Biochemist: This site mixes greasy side chains with acidic and basic ones, so a binder has to cover the former without leaving buried charges unpaired. The target is a nucleotidyltransferase family protein from Bifidobacterium, and the binder is a nanobody, numbered sequentially along its chain.

Target sequence: MKALDVISRVAMPQQIAEIARPIALQHHVNELYLFGSMARGEGHTDSDIDFIYQFDDTANPMIDEWALRDDLVSTFGREIDLVKNDTLPLNCRTDWLKCSV

Starting nanobody: QVQLQESGGGLVQAGDSLRLSCAASGRIFSIYEMGWFRQAPGKEREFVAASDSTTNYADSVKGRFTISRNNAKNTVYLQMNSLKPEDTAVYYCVADILFEIDGLGYYYSEYYWGQGTQVTVSS

This is the structural model for those sequences.
Amino acid sequence: MKALDVISRVAMPQQIAEIARPIALQHHVNELYLFGSMARGEGHTDSDIDFIYQFDDTANPMIDEWALRDDLVSTFGREIDLVKNDTLPLNCRTDWLKCSV
Amino acid sequence: QVQLQESGGGLVQAGDSLRLSCAASGRIFSIYEMGWFRQAPGKEREFVAASDSTTNYADSVKGRFTISRNNAKNTVYLQMNSLKPEDTAVYYCVADILFEIDGLGYYYSEYYWGQGTQVTVSS
């Protein structure tokens, strides 16, 4: 049963962040941010969920990205867009919602 | 706008060799990593090989498969030798593609997947 599928309604950005945080931690992610329509509270039941993330130093990036994507898709029942933050200063973007510490 | 296109799949007999190719096209600043996954019918998709500073192989293919890249063509190859029936699967190309944010000097990357190419190994 998918986390968002049961209620067929727009999930709150904080609910998405709370669900995603432990999943990201399992896959060696030390920074995770929700962005796009879901972060702005403008998402719909069929909207993609957009995340920006960064792996910690222990990750195997290709394997861990696949596992992260698979878990997020299974959990949210939606298309997941994952963007890896390589050089973008996070303090320049106020419309992102941090999902982890 | 970015597309990965696999080729080189087909039907072969056990012991044969095949070479898969995957070309990335579209607006690309650079490619950090390219690799291969595969999925047999009724099974989960599994890692096969990655080419870059973290190059590795799945245990089931070590010594038989070799990954290589032509960076000028944004193309990755998988040389598959001594093929076995258990290598039968759809093979998917994957790439971690770097994008430049216009005018800011910042970069981000995203993983892209191909549509897959079928490899069938008969005994």

How do they meet?

Structural biologist: Every structure and binding outcome here is computed, with nothing measured at the bench. The nanobody's framework and neighboring loop residues cover a helical patch formed by target Met62, Ile63 and Trp66. Its CDR3 runs along the target strand containing Val83 and Lys84 and onto the loop beyond. Each candidate is compared with the parent sequence, meaning the best design so far.

Biochemist: What does Y107M, in CDR3, do?

Structural biologist: Predicted binding is weaker. Binder Tyr107 hydrogen-bonds through its backbone to target Thr87. Methionine has the same backbone groups, yet the model cannot place this candidate reliably, so those bonds alone don't explain the result.

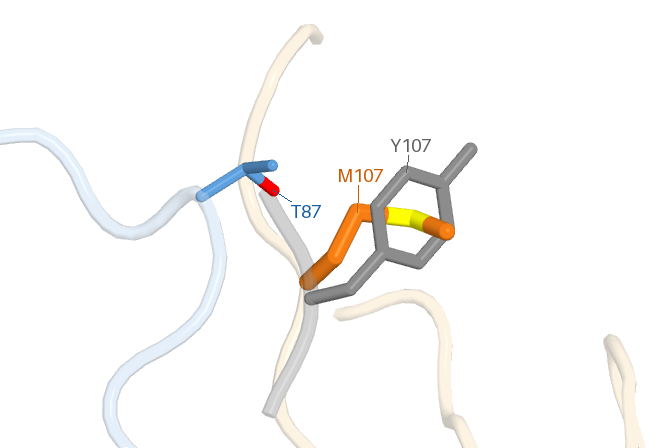
Y107M is shown near target Thr87, with the old side chain gray, the new one orange and target residues blue. Here and below, any dashes link polar atoms that lie close in one sampled model; the text follows the consensus of the predictions, so the two can differ.

Biochemist: And next door, Y108R?

Structural biologist: It is disfavored by the calculation. Binder Tyr108 rests against target Val83, and with arginine no dependable binding mode emerges. A flexible, charged side chain is probably a poor substitute for a ring on that nonpolar surface. The starting design remains the parent sequence.

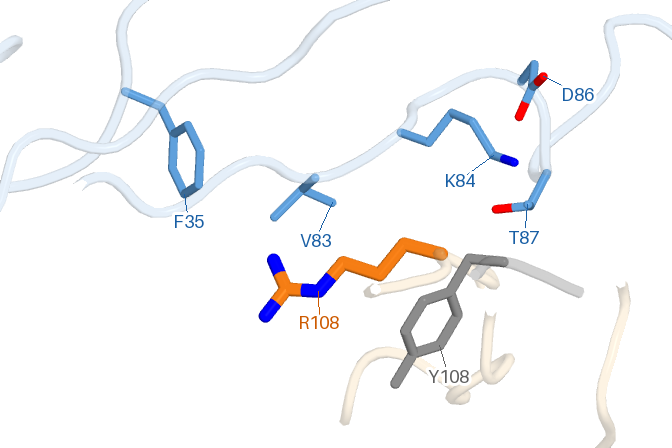
Y108R is shown with target Phe35, Val83, Lys84, Asp86 and Thr87.

Biochemist: How does I101F fare, also in CDR3?

Structural biologist: It outperforms in silico and is carried forward. Both side chains lie against target Leu88, but the phenyl ring may offer a broader hydrophobic face. Elsewhere, binder Ser109 trades a hydrogen bond to target Asp86 for one to Lys84, and binder Tyr111 gains contact with that lysine, so part of the benefit could come from the loop resettling.

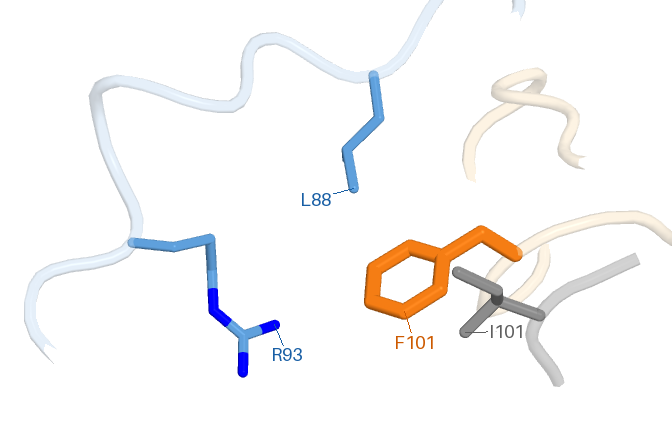
I101F is shown with target Leu88 and Arg93.

Biochemist: What about G35R, at the end of CDR1?

Structural biologist: The predicted effect is strongly negative. Binder Gly35 only grazes target Met62, and the arginine version yields no trustworthy complex. Glycine probably leaves room for the methionine, whereas arginine would bring bulk and charge into a nonpolar space.

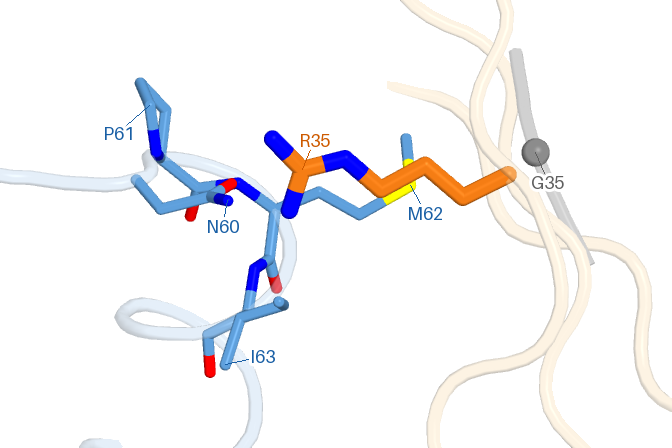
G35R, laid onto the earlier design's pose, is shown with target Asn60, Pro61, Met62 and Ile63.

Biochemist: Staying in CDR1, what happens with E33Y?

Structural biologist: This candidate is expected to be a much weaker binder. Binder Glu33 sits against target Met62, which its methylene groups can do despite the charged tip. Aromatic rings often pair well with methionine, but here the docking becomes uncertain, perhaps because the ring does not fit.

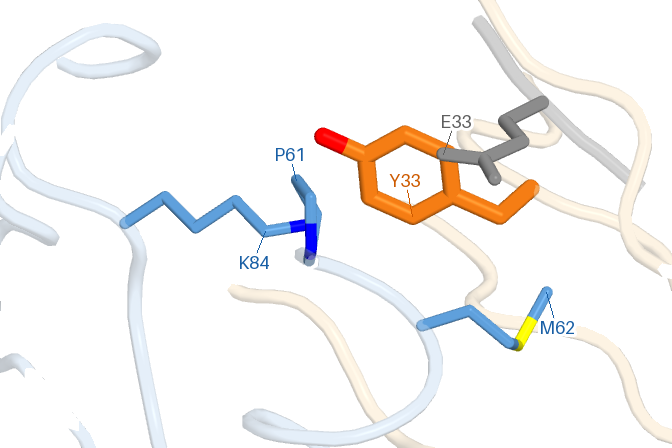
E33Y is shown with target Pro61, Met62 and Lys84.

Biochemist: And E33W at the same position?

Structural biologist: It also underperforms badly in silico, with no convincing arrangement to replace the glutamate's contact with target Met62. Both rings may be too bulky, although both changes also remove a negative charge, and these candidates cannot separate the two explanations. Glu33 stays.

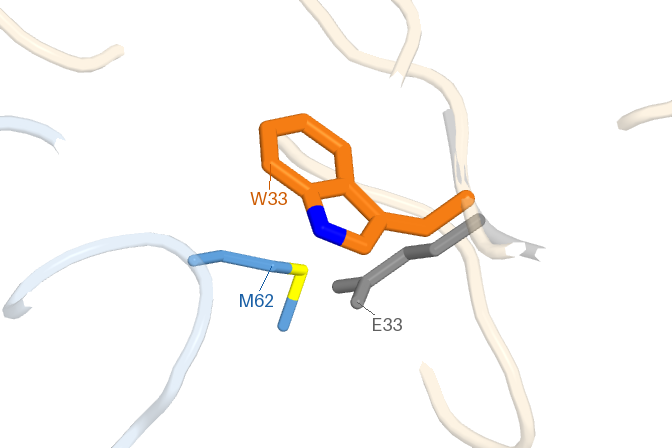
E33W is shown with target Met62.

Biochemist: What does Y107M do now that the parent sequence has Phe101?

Structural biologist: Predicted binding is much stronger, and the change is kept. In this parent, binder Tyr107 makes backbone hydrogen bonds to target Asp86 and Thr87. Met107 preserves them and adds packing against Asp86. The same change was disfavored in the starting design, and I101F is the only difference between those backgrounds. My inference is that Phe101 positions the loop so that a slimmer, more flexible side chain can settle in.

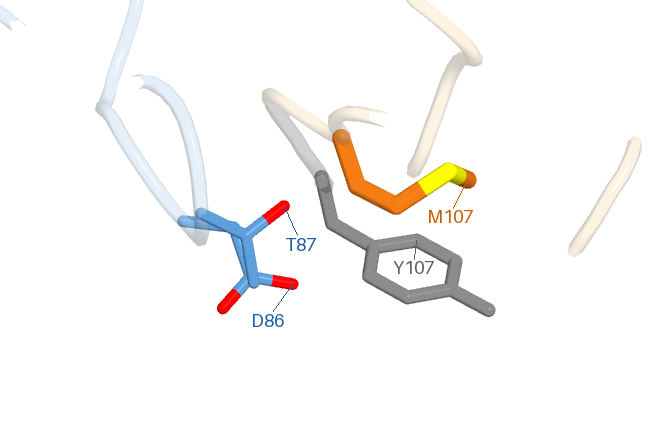
Y107M is shown with target Asp86 and Thr87.

Biochemist: How about V94F, at the base of CDR3?

Structural biologist: The calculation strongly disfavors it. Binder Val94 is another of the residues surrounding target Met62, and phenylalanine leaves the complex without a well-defined pose. It is still hydrophobic, so size or shape is the likely problem: the ring may occupy space the methionine needs.

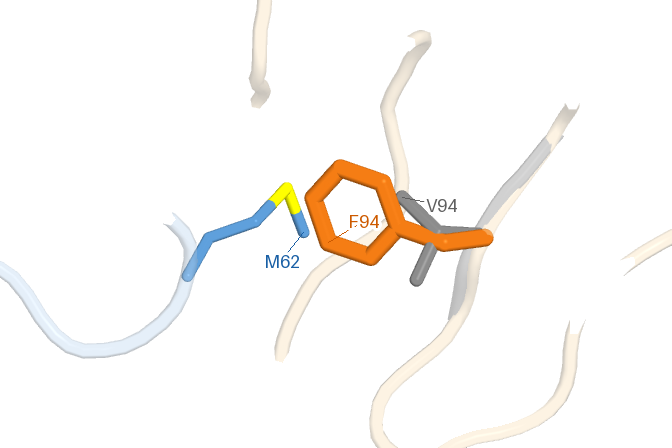
V94F, laid onto the earlier design's pose, is shown with target Met62.

Biochemist: What comes of Y106F in CDR3?

Structural biologist: The predicted effect is negative and large. Binder Tyr106 lies across target Thr87, Leu88 and Pro89. Phenylalanine removes only the hydroxyl, yet the model no longer finds a reliable fit. That hydroxyl has no evident hydrogen bond to the target, so the contacts leave this unexplained.

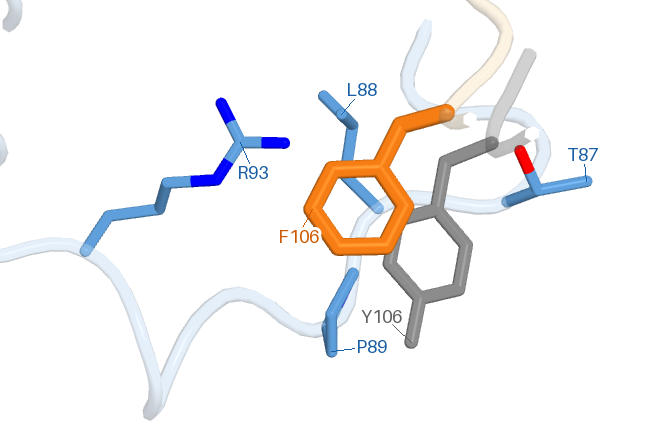
Y106F is shown with target Thr87, Leu88, Pro89 and Arg93.

Biochemist: And its neighbor, with G105L?

Structural biologist: Predicted binding is much weaker. Binder Gly105 merely brushes target Thr87, and the leucine candidate cannot be docked with confidence. Glycine permits backbone angles that other residues resist, so its role may be to let CDR3 turn. The parent sequence still carries just I101F+Y107M.

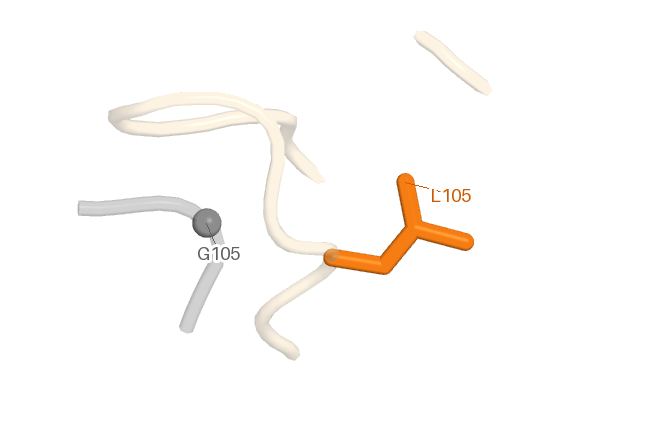
G105L is laid onto the earlier design's pose, with no target residue close enough to be drawn.

Biochemist: What is the result of E110R, a charge reversal in CDR3?

Structural biologist: It is favored by the calculation and joins the parent sequence. Binder Glu110 rests on target Val83, and in the starting design it sat near the like charge of target Asp81. Arg110 forms a salt bridge with that aspartate, a plausible source of the gain.

Other contacts shift too. Binder Phe101 leaves target Leu88 and reaches Phe35, while binder Tyr106 loses target Thr87 and Leu88. Binder Phe99 picks up target Val83, and binder Ala50 meets target Met62. This repacking may contribute as well.

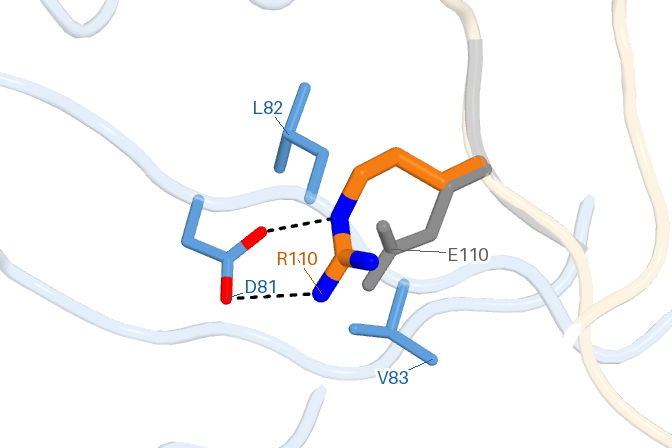
E110R is shown with target Asp81, Leu82 and Val83.

Biochemist: What about Y111F, one residue further on?

Structural biologist: It underperforms by a wide margin in silico. Binder Tyr111 nestles against target Met62, Glu65 and Lys84, and hydrogen-bonds to the Met62 backbone. Phenylalanine keeps the ring but cannot make that bond, and no credible pose results. The hydroxyl probably helps anchor this end of CDR3.

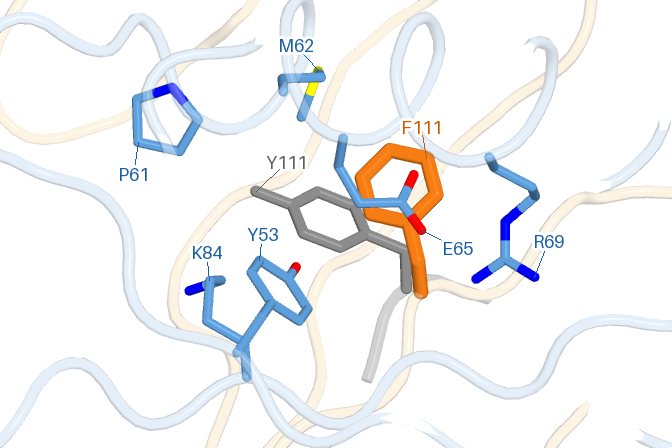
Y111F, laid onto the earlier design's pose, is shown with target Tyr53, Pro61, Met62, Glu65, Arg69 and Lys84.

Biochemist: How does S109W turn out, in the same stretch?

Structural biologist: It is expected to be a far weaker binder. Binder Ser109 holds target Lys84 through both a backbone pairing and a side-chain hydrogen bond. With tryptophan, the placement becomes unreliable. The indole lacks serine's hydroxyl and may be too large to let the two backbones approach.

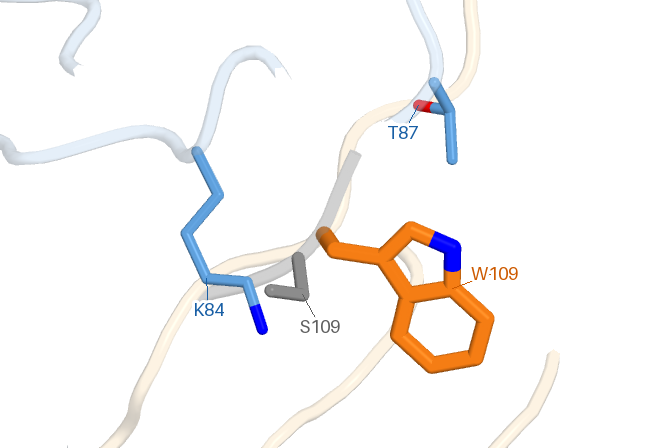
S109W is shown with target Lys84 and Thr87.

Biochemist: What does F101I do, restoring the original residue?

Structural biologist: The predicted effect is negative, so Phe101 stays. By now its ring sits among target Phe35, Ile52, Val83 and Trp96, whereas isoleucine makes no persistent contact with the target. Binder Leu104 also loses target Trp96. Binder Tyr108 picks up that tryptophan and binder Tyr106 regains target Thr87, but apparently these do not replace a ring filling the hydrophobic cluster.

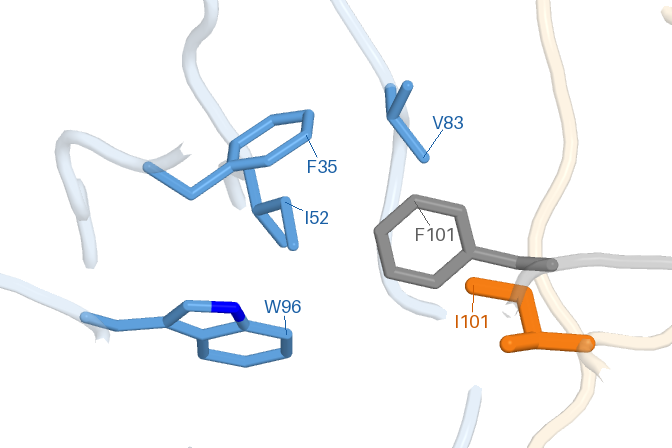
F101I is shown with target Phe35, Ile52, Val83 and Trp96.

Biochemist: And N56D, over in CDR2?

Structural biologist: It is heavily disfavored by the calculation. Asparagine and aspartate both make only glancing contact with target Asn60. The visible differences are in CDR3: binder Phe101 loses target Phe35, Ile52 and Trp96, while binder Tyr106 gains target Thr87 and binder Tyr108 gains target Trp96. Losing the Phe101 packing could account for the drop, but the local contacts don't reveal why a new charge in CDR2 would cause that.

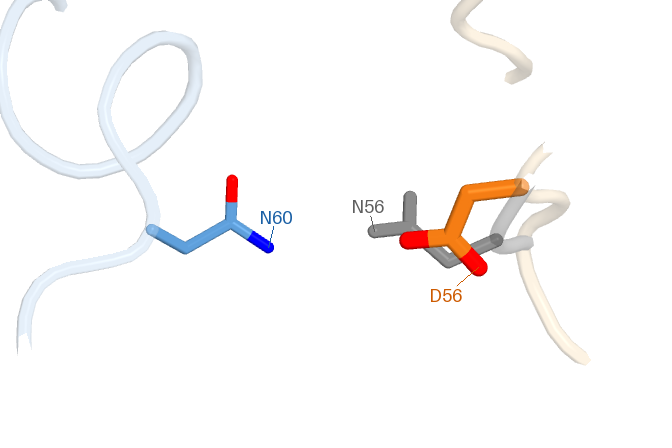
N56D is shown with target Asn60.

Biochemist: Back in CDR3, what does Y111R do?

Structural biologist: Predicted binding is far weaker. Arginine might in principle pair with target Glu65, but no well-supported complex appears. It gives up the tyrosine ring that lies against target Met62, Glu65 and Lys84, and could bring positive charge near that lysine. Together with Y111F, this suggests that the position needs a hydrogen-bonding group held in place the way tyrosine holds it.

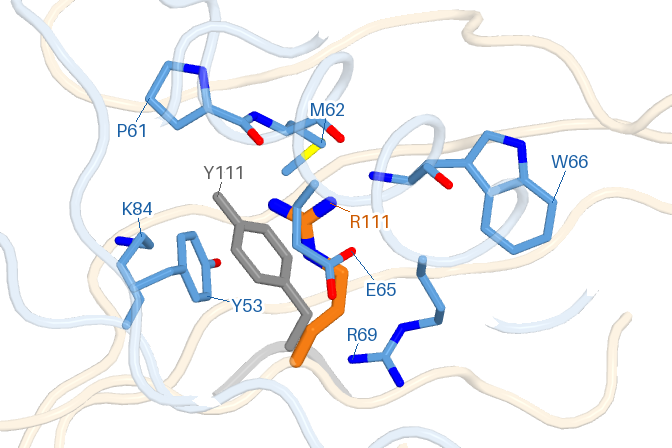
Y111R, laid onto the earlier design's pose, is shown with target Tyr53, Pro61, Met62, Glu65, Trp66, Arg69 and Lys84.

Biochemist: Which design comes out best overall?

Structural biologist: The one carrying I101F+Y107M+E110R. Its predicted binding is much stronger than the starting design's, and its interface is modelled with confidence.

Final nanobody: QVQLQESGGGLVQAGDSLRLSCAASGRIFSIYEMGWFRQAPGKEREFVAASDSTTNYADSVKGRFTISRNNAKNTVYLQMNSLKPEDTAVYYCVADILFEFDGLGYMYSRYYWGQGTQVTVSS

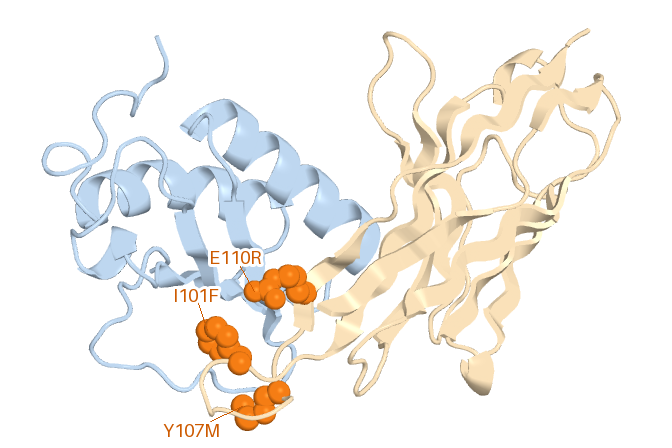
The whole final complex is shown with the target pale blue, the binder pale orange and the side chains that differ from the start as orange spheres.

Biochemist: So what does this target want from a binder?

Structural biologist: The predictions favor covering two hydrophobic patches, with matched polar contacts between them. At the helical patch, binder Glu33, Phe37, Ala50 and Val94 surround target Met62, binder Phe47 meets Ile63, and binder Phe37, Arg45 and Trp113 cover Trp66. Space looks tight around the methionine, and larger side chains at binder positions 33, 35 and 94 are all disfavored.

At the patch formed by target Phe35, Ile52, Val83 and Trp96, the predictions favor aromatic rings at binder positions 101 and 108, supported by Phe99 and Leu104. Along the strand, they favor a small hydrogen-bonding serine at 109, arginine at 110 facing target Asp81, and tyrosine at 111 reaching the target Met62 backbone. Binder Asp96 and Asp102 form salt bridges with target Lys84 and Arg93, though neither is varied here.

Methionine at binder position 107 is favored only once Phe101 is present, and it has no notable target contact in the final model, so its value seems tied to the loop's shape. Beyond crowding target Met62, the calculations advise against bulk at binder positions 105 and 109, arginine at 108 or 111, aspartate at 56, and removing the hydroxyl from Tyr106 or Tyr111.